Substitutions in a nanobody against the UPF0235 protein CKO25_01045

The target, CKO25_01045 from Chromatiaceae, or possibly one domain of it: MTWSRWRGDALELALHLTARATKDAFIGPAGDAYRVAIKAPPREGQANLSLRRFIAKAFGVPPSRVSLIAGARSRHKRVRIDAPRQFPIPIEPPPRGGSSGDFADTRSH

The starting nanobody: EVQVVESGGGLVQPGGSLRLSCAASGFTFTFSGALMGWYRQAPGNQHERVAIISTVGVTEYPDSVKGRFTISRDNAKNTGYLQMNSLKSEDTAVYYCATWFVTRSDEFREYWGQGTQVTVSS

Predicted complex (target, then binder):
Amino acid sequence: MTWSRWRGDALELALHLTARATKDAFIGPAGDAYRVAIKAPPREGQANLSLRRFIAKAFGVPPSRVSLIAGARSRHKRVRIDAPRQFPIPIEPPPRGGSSGDFADTRSH
Amino acid sequence: EVQVVESGGGLVQPGGSLRLSCAASGFTFTFSGALMGWYRQAPGNQHERVAIISTVGVTEYPDSVKGRFTISRDNAKNTGYLQMNSLKSEDTAVYYCATWFVTRSDEFREYWGQGTQVTVSS
Repeated sequence: MTWSRWRGDALELALHLTARATKDAFIGPAGDAYRVAIKAPPREGQANLSLRRFIAKAFGVPPSRVSLIAGARSRHKRVRIDAPRQFPIPIEPPPRGGSSGDFADTRSH
Repeated sequence: EVQVVESGGGLVQPGGSLRLSCAASGFTFTFSGALMGWYRQAPGNQHERVAIISTVGVTEYPDSVKGRFTISRDNAKNTGYLQMNSLKSEDTAVYYCATWFVTRSDEFREYWGQGTQVTVSS
């Protein structure tokens, strides 16, 4: 998927933010980004804070595990989520690592 | 031990339909915290993602099956489904169900079934 990638235990998302929405929501993929609606006004600090809180809740982590790594002044955002615990959108498993035998193994039985 | 078991494969003519099921067993948790996906592999090919459904029902499909295949899940029954319509010969493959989630101890777990054969032939 072009809008998500794993960096170790961290998940990176490319997002396209729409502010002033009626609710916080994941909308759907569009090209190389996933569209997300945020209720906050489009003011840089408010939208970024609301985005971080929404992402943290959706992925089951505290806000301190969510960082805005690009796009602070743009609607095209990149976020990092350290050790996400829930997956509200279709995220593939991380690529192979030390426990990848379980990840790629077809359990027979 | 956690297991996932596919069923519903078989031989079908082009244009036909099949419904695959993926039953999870051997554990006491629900799919409510897990993603589920269907993957397929034809001889000589790497496996291909066919469908993924998130914990809250958001789906994703590759263009090759979009509009023809529908993934769904019933969390109460620990079961997922793949409805396959308008089947084509290129859909012939072994279909695998997979589920993945993060445990309470922050460990990533991934479980795959043995696969079910789908053959589309006249």

The site is mainly a proline-rich target loop from Ala83 to Pro94, with a hydrophobic middle flanked by target Arg85 and Glu92. All three nanobody CDRs and part of the framework meet it. Residues belong to the binder unless marked as the target's, and numbering is sequential along each chain. All structures and outcomes here come from computation, not from measurement.

How does the Leu35→Asn substitution alter the interaction between binder and target? The predicted interaction is greatly diminished. In CDR1, leucine lies against target Phe87, Pro90 and Ile91, whereas asparagine keeps only the first of these. A polar amide probably suits this greasy patch poorly. The starting sequence remains the working design.

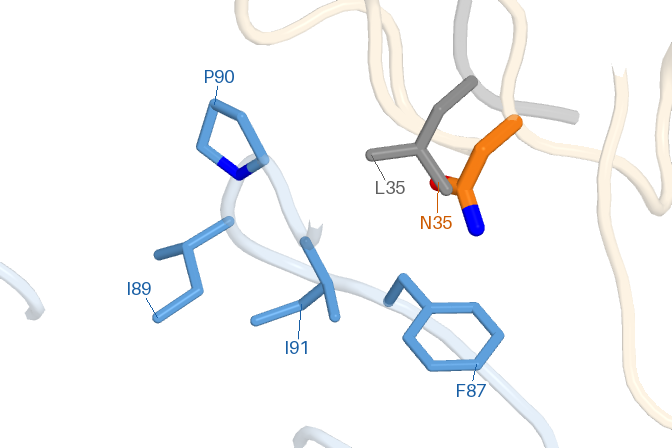
Leu35→Asn, with the old side chain gray, the new one orange, and target Phe87, Ile89, Pro90 and Ile91 blue. Here and below, any dashes link polar atoms that lie close in one sampled model; the text goes by what most predictions agree on, which may be fewer bonds.

Are Leu35→Tyr, Thr59→Ile and Val102→Tyr together bad news for binding? Yes, very bad news for predicted binding, and all are dropped. Leu35 and CDR3's Val102 both rest on target Phe87, while CDR2's Thr59 only grazes target Pro90. Two tyrosines might crowd the site, but the mutant cannot be placed reliably, so its contacts offer no explanation.

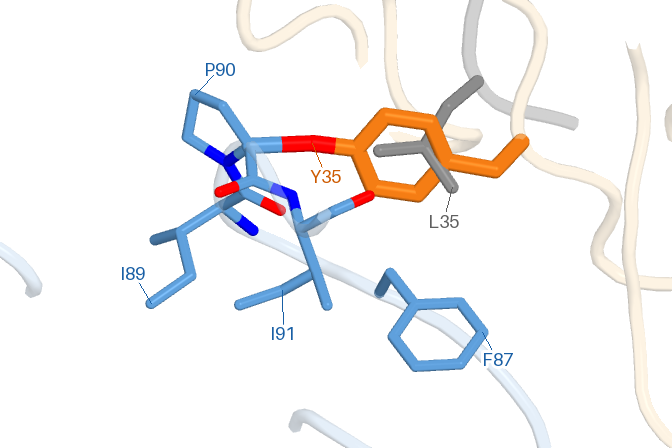
Leu35→Tyr with target Phe87, Ile89, Pro90 and Ile91.

Do Val102→Thr, Thr103→Gln and Glu110→Pro disrupt association with the target? Yes, modelled association is severely disrupted, and this CDR3 mutant is set aside. Thr102 adds a hydrogen bond to the target Arg85 backbone, Gln103 brushes that residue, and position 110 still meets target Pro93. However, the binder shifts, losing Trp100's hydrogen bond to target Ile91 and Asp106's salt bridge to target Arg85.

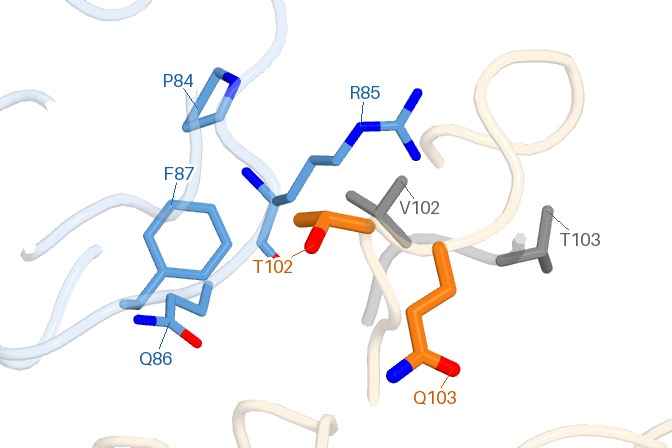
Val102→Thr and Thr103→Gln with target Pro84, Arg85, Gln86 and Phe87.

Does Val102→Thr alone do anything to binding? Yes, it strengthens predicted binding and enters the working design. Threonine resembles valine in shape but carries a hydroxyl, and it trades contact with target Phe87 for a hydrogen bond to the target Pro84 backbone. Asp106 also gains a salt bridge to target Arg65. The preceding loss therefore probably involves Gln103, Pro110 or both.

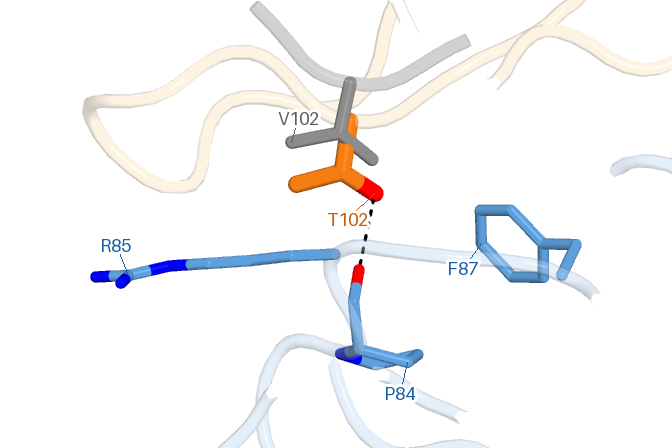
Val102→Thr with target Pro84, Arg85 and Phe87.

How does Ser54→Arg alter the interaction? The computed interaction is greatly diminished, so serine stays. This small CDR2 residue nestles against target Pro88 and Ile89 and hydrogen-bonds to the proline's backbone. No dependable bound arrangement emerges with arginine, whose long, charged side chain may simply not fit.

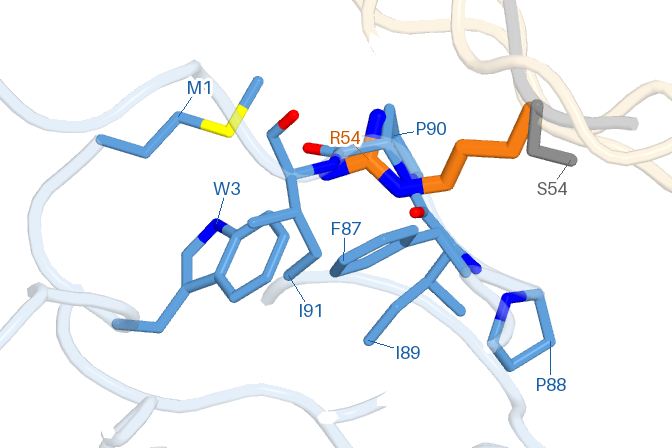
Ser54→Arg, overlaid on the earlier design's pose, with target Met1, Trp3 and Phe87 through Ile91.

Is Ser54→Met bad news for binding? Yes, predicted binding is far worse, and the mutant is discarded. Methionine reaches target Ile89, Pro90 and Ile91 but lacks serine's hydrogen bond. The binder moves, separating Leu35 from target Pro90 and breaking Tyr39's hydrogen bond to target Glu92. Even uncharged bulk seems to displace the interface.

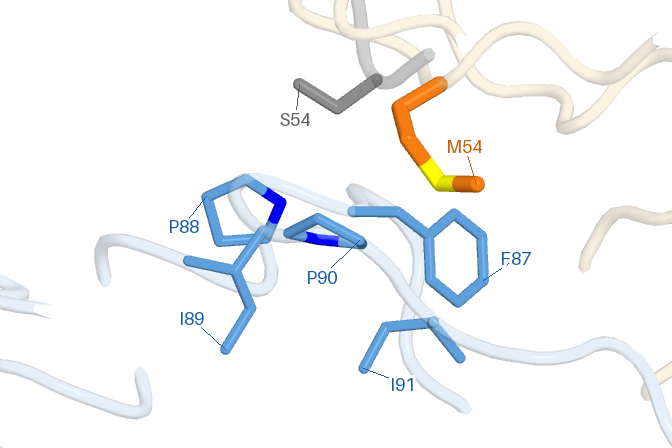
Ser54→Met with target Phe87 through Ile91.

Does Ser54→Tyr disrupt association? Yes, it is expected to disrupt it severely, and serine again stays. Tyrosine leaves serine's partners for target Pro90, Ile91 and Glu92, hydrogen-bonding to the last. In the shifted complex, Tyr39 loses its own bond to that glutamate, and Glu60 brings a like charge close to it. Arginine, methionine and tyrosine together suggest that position 54 has little room.

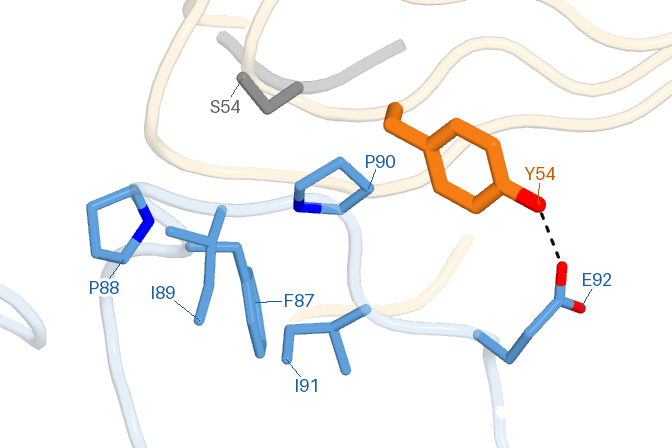
Ser54→Tyr with target Phe87 through Glu92.

Do Leu35→Ala, Val58→Ile and Glu107→Arg do anything to binding? Yes, they strengthen it in the model, and all are carried forward. Ala35 keeps target Phe87 but gives up target Pro90, which CDR2 position 58 touches before and after. Neither residue at CDR3 position 107 makes a lasting contact. Trp100 and Phe108 now settle on target Phe87, perhaps using space freed by alanine, though no single substitution can be credited.

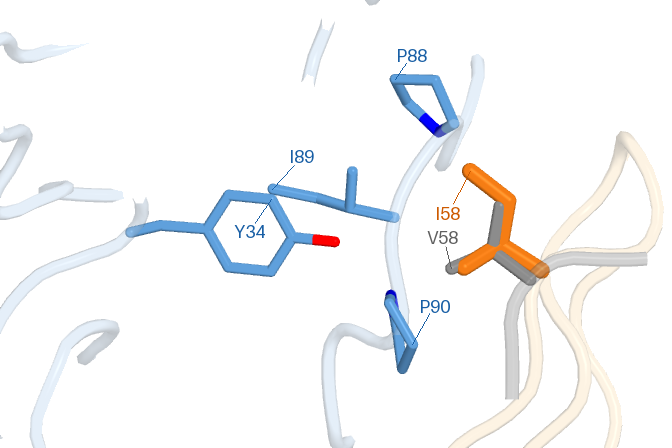
Val58→Ile with target Tyr34, Pro88, Ile89 and Pro90.

How does Glu110→Val alter the interaction? The predicted interaction is enhanced, and valine joins the working design. Glutamate only skims target Pro93 and several residues beyond it, whereas valine sits against that proline. A compact nonpolar group plausibly suits the ring better than a carboxylate does. Elsewhere, Tyr39 gains contact with target Phe103, although Ser54 loses its hydrogen bond to target Pro88.

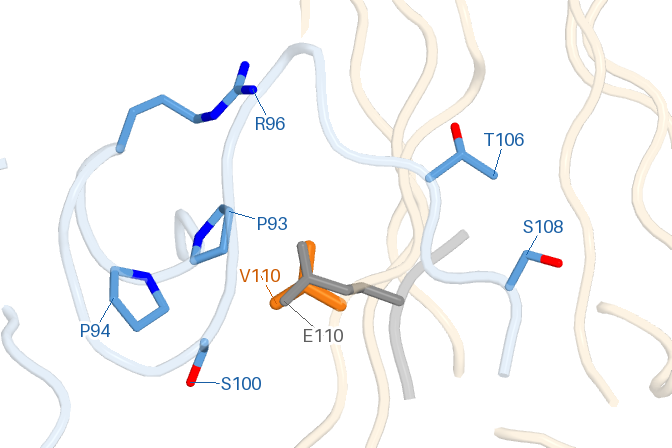
Glu110→Val with target Pro93, Pro94 and Arg96.

Is Phe108→Leu bad news for binding? No, the prediction is neither good nor bad, and phenylalanine stays. At this CDR3 position, leucine gives up target Phe87 and Pro93 but retains target Trp6 and Pro94, along with the main-chain hydrogen bond to target Asp9. The aromatic ring appears dispensable.

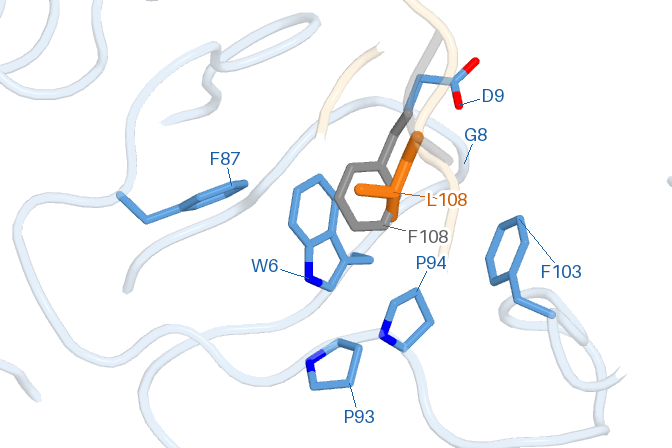
Phe108→Leu with target Trp6, Asp9, Phe87, Pro93 and Pro94.

Do Trp100→Leu, Thr102→Arg and Arg107→Leu disrupt association? Yes, computed association is severely disrupted, and none is kept. Leu100 finds nonpolar partners but cannot reproduce tryptophan's hydrogen bond to the target Ile91 backbone. Arg102 loses the bond to target Pro84 and lies against the similarly charged target Arg85, while Leu107 has no stable partner. The lost bonds may matter, but the three effects cannot be separated.

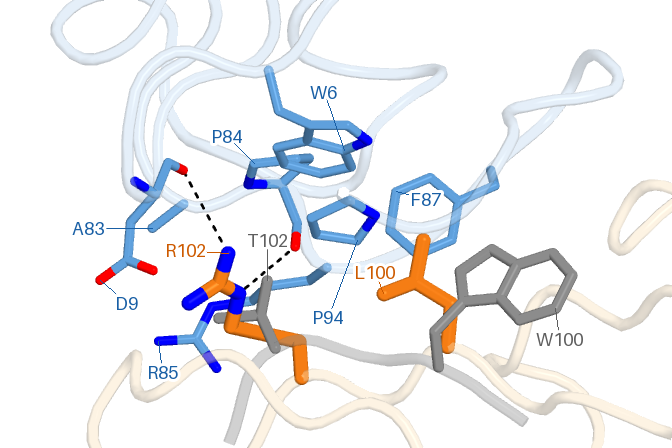
Trp100→Leu and Thr102→Arg with target Trp6, Ala83, Pro84, Arg85, Phe87 and Pro94.

Does Ile58→Val do anything to binding? Not really, it is predicted to be neutral, and isoleucine stays. Both side chains rest on target Pro90. This reversal suggests that the earlier gain accompanying Ile58 owes more to Ala35, Arg107 or both.

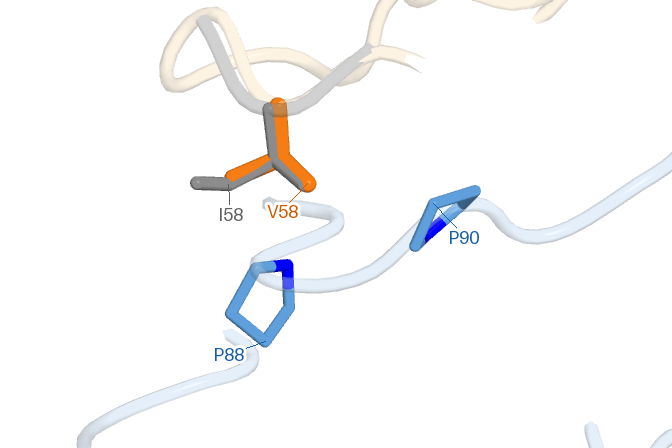
Ile58→Val with target Pro88 and Pro90.

How does Thr102→Phe alter the interaction? The modelled interaction is diminished, so threonine remains. The ring spreads across target Trp6, Asp9, Ala83, Pro84 and Phe87, but threonine's hydrogen bond disappears. Phe108 also loses its bond to target Asp9 and its contact with target Phe87. The added packing apparently fails to repay those losses.

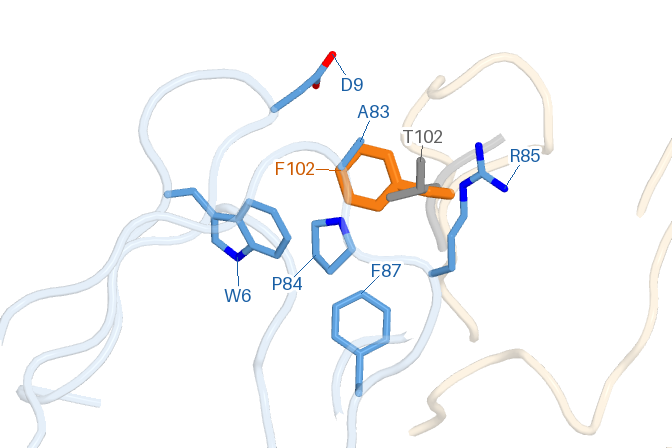
Thr102→Phe with target Trp6, Asp9, Ala83, Pro84 and Phe87.

Are Ser32→Ala, Thr102→Ser and Phe108→Tyr bad news for binding? Yes, predicted binding is weaker, and the working design is unchanged. CDR1 position 32 only brushes target Arg85 either way. Ser102 leaves target Ala83 and Pro84 for that arginine, and Tyr108 takes over the hydrogen bond to the target Pro84 backbone. This exchange may be unfavorable, but no substitution is tested alone.

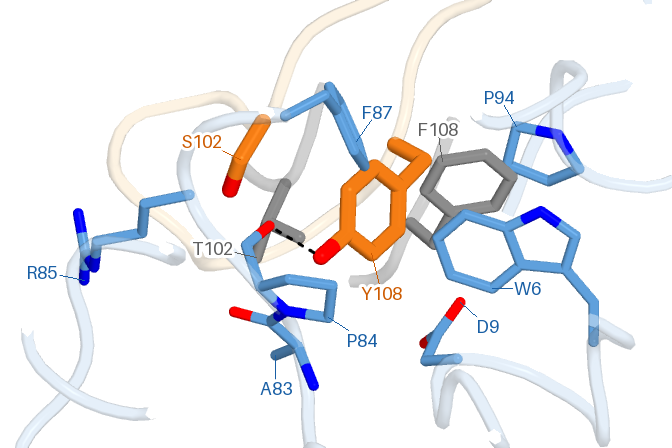
Phe108→Tyr and Thr102→Ser with target Trp6, Asp9, Pro84, Arg85 and Phe87.

Do Ser54→Thr, Thr102→Asn and Val110→Lys disrupt association? Yes, predicted association suffers badly, and all are dropped. Locally, each looks reasonable: Thr54 hydrogen-bonds to the target Pro88 backbone, Asn102 keeps the bond to target Pro84, and Lys110 exchanges target Pro93 for a salt bridge with target Glu92. Yet the binder shifts, taking Ala35 off target Phe87 and both Tyr39 and His47 off target Phe103, which may outweigh the new polar contacts.

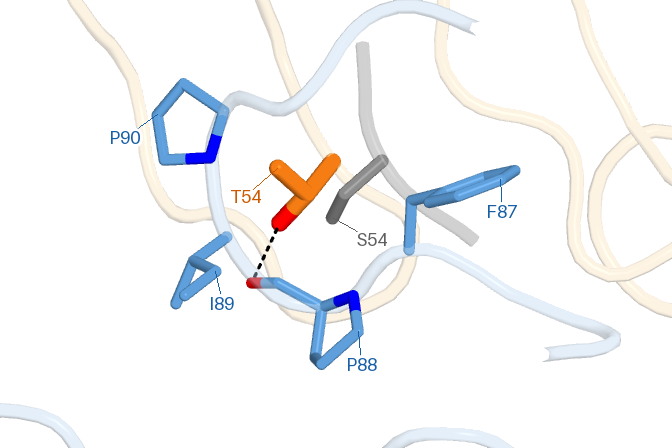
Ser54→Thr with target Phe87 through Pro90.

Does Phe108→Met do anything to binding? Not really, computed binding is about the same, and phenylalanine is retained. Methionine loses target Pro93 but preserves contact with target Trp6, Phe87 and Pro94, plus the main-chain bond to target Asp9. As with leucine, a sizeable hydrophobic side chain seems sufficient.

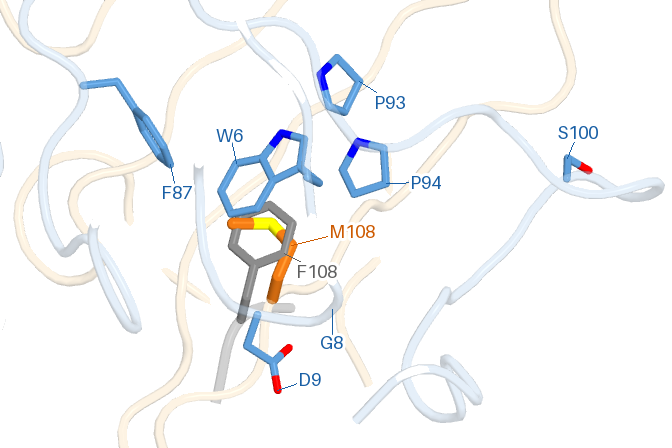
Phe108→Met with target Trp6, Asp9, Phe87, Pro93 and Pro94.

How do Thr55→Trp, Glu60→His and Thr102→Gln alter the interaction? The predicted interaction is greatly diminished, and none is adopted. In CDR2, Trp55 keeps the backbone pairing with target Phe87 but loses threonine's additional hydrogen bond there, while His60 adds contact with target Met1 and Trp3. Gln102 gives up the bond to target Pro84, and Phe108 its bond to target Asp9. These lost bonds are a plausible cause, though the blame cannot be divided.

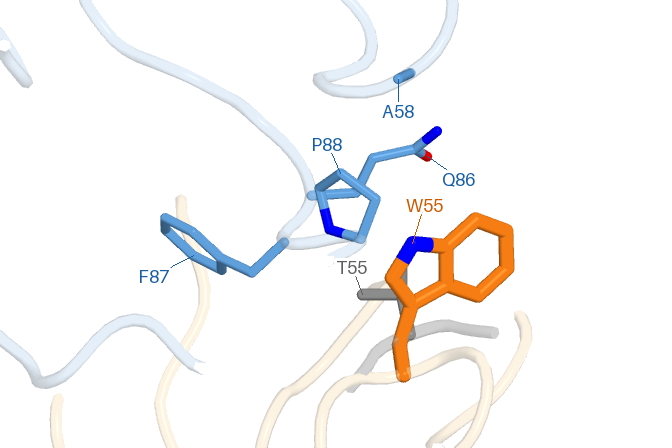
Thr55→Trp with target Ala58, Gln86, Phe87 and Pro88.

The best design overall carries Leu35→Ala, Val58→Ile, Val102→Thr, Glu107→Arg and Glu110→Val, and is predicted to bind far better than the start: EVQVVESGGGLVQPGGSLRLSCAASGFTFTFSGAAMGWYRQAPGNQHERVAIISTVGITEYPDSVKGRFTISRDNAKNTGYLQMNSLKSEDTAVYYCATWFTTRSDRFRVYWGQGTQVTVSS

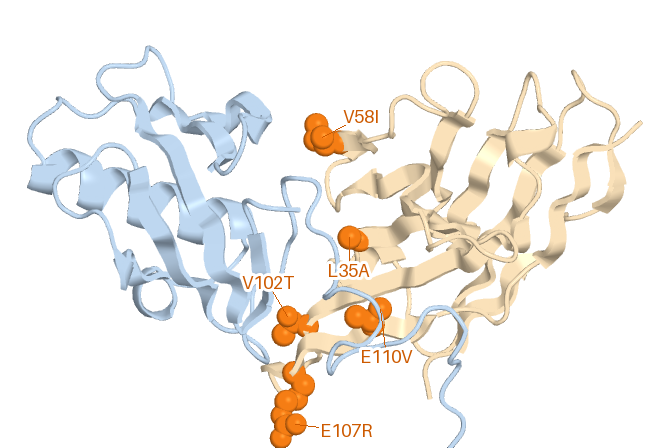
The whole final complex, with the target pale blue, the binder pale orange and side chains that differ from the start as orange spheres.

The predictions favor a binder that covers the target loop's nonpolar surface while hydrogen-bonding to its backbone. Thr55, Trp100 and Thr102 supply those bonds, to target Phe87, Ile91 and Pro84 respectively, though only Thr102 is supported by single substitutions. Around them, Tyr39 and Arg49 hold target Glu92, Asp106 pairs with target Arg65, and framework aromatics meet target Phe103.

The favored side chains are small and nonpolar at 35, serine at 54, threonine at 102 and valine at 110. Position 58 accepts valine or isoleucine, and 108 accepts phenylalanine, leucine or methionine. The predictions argue against bulk at 54 or 102, a polar amide at 35, and new contacts that come at the price of shifting the binder on the loop.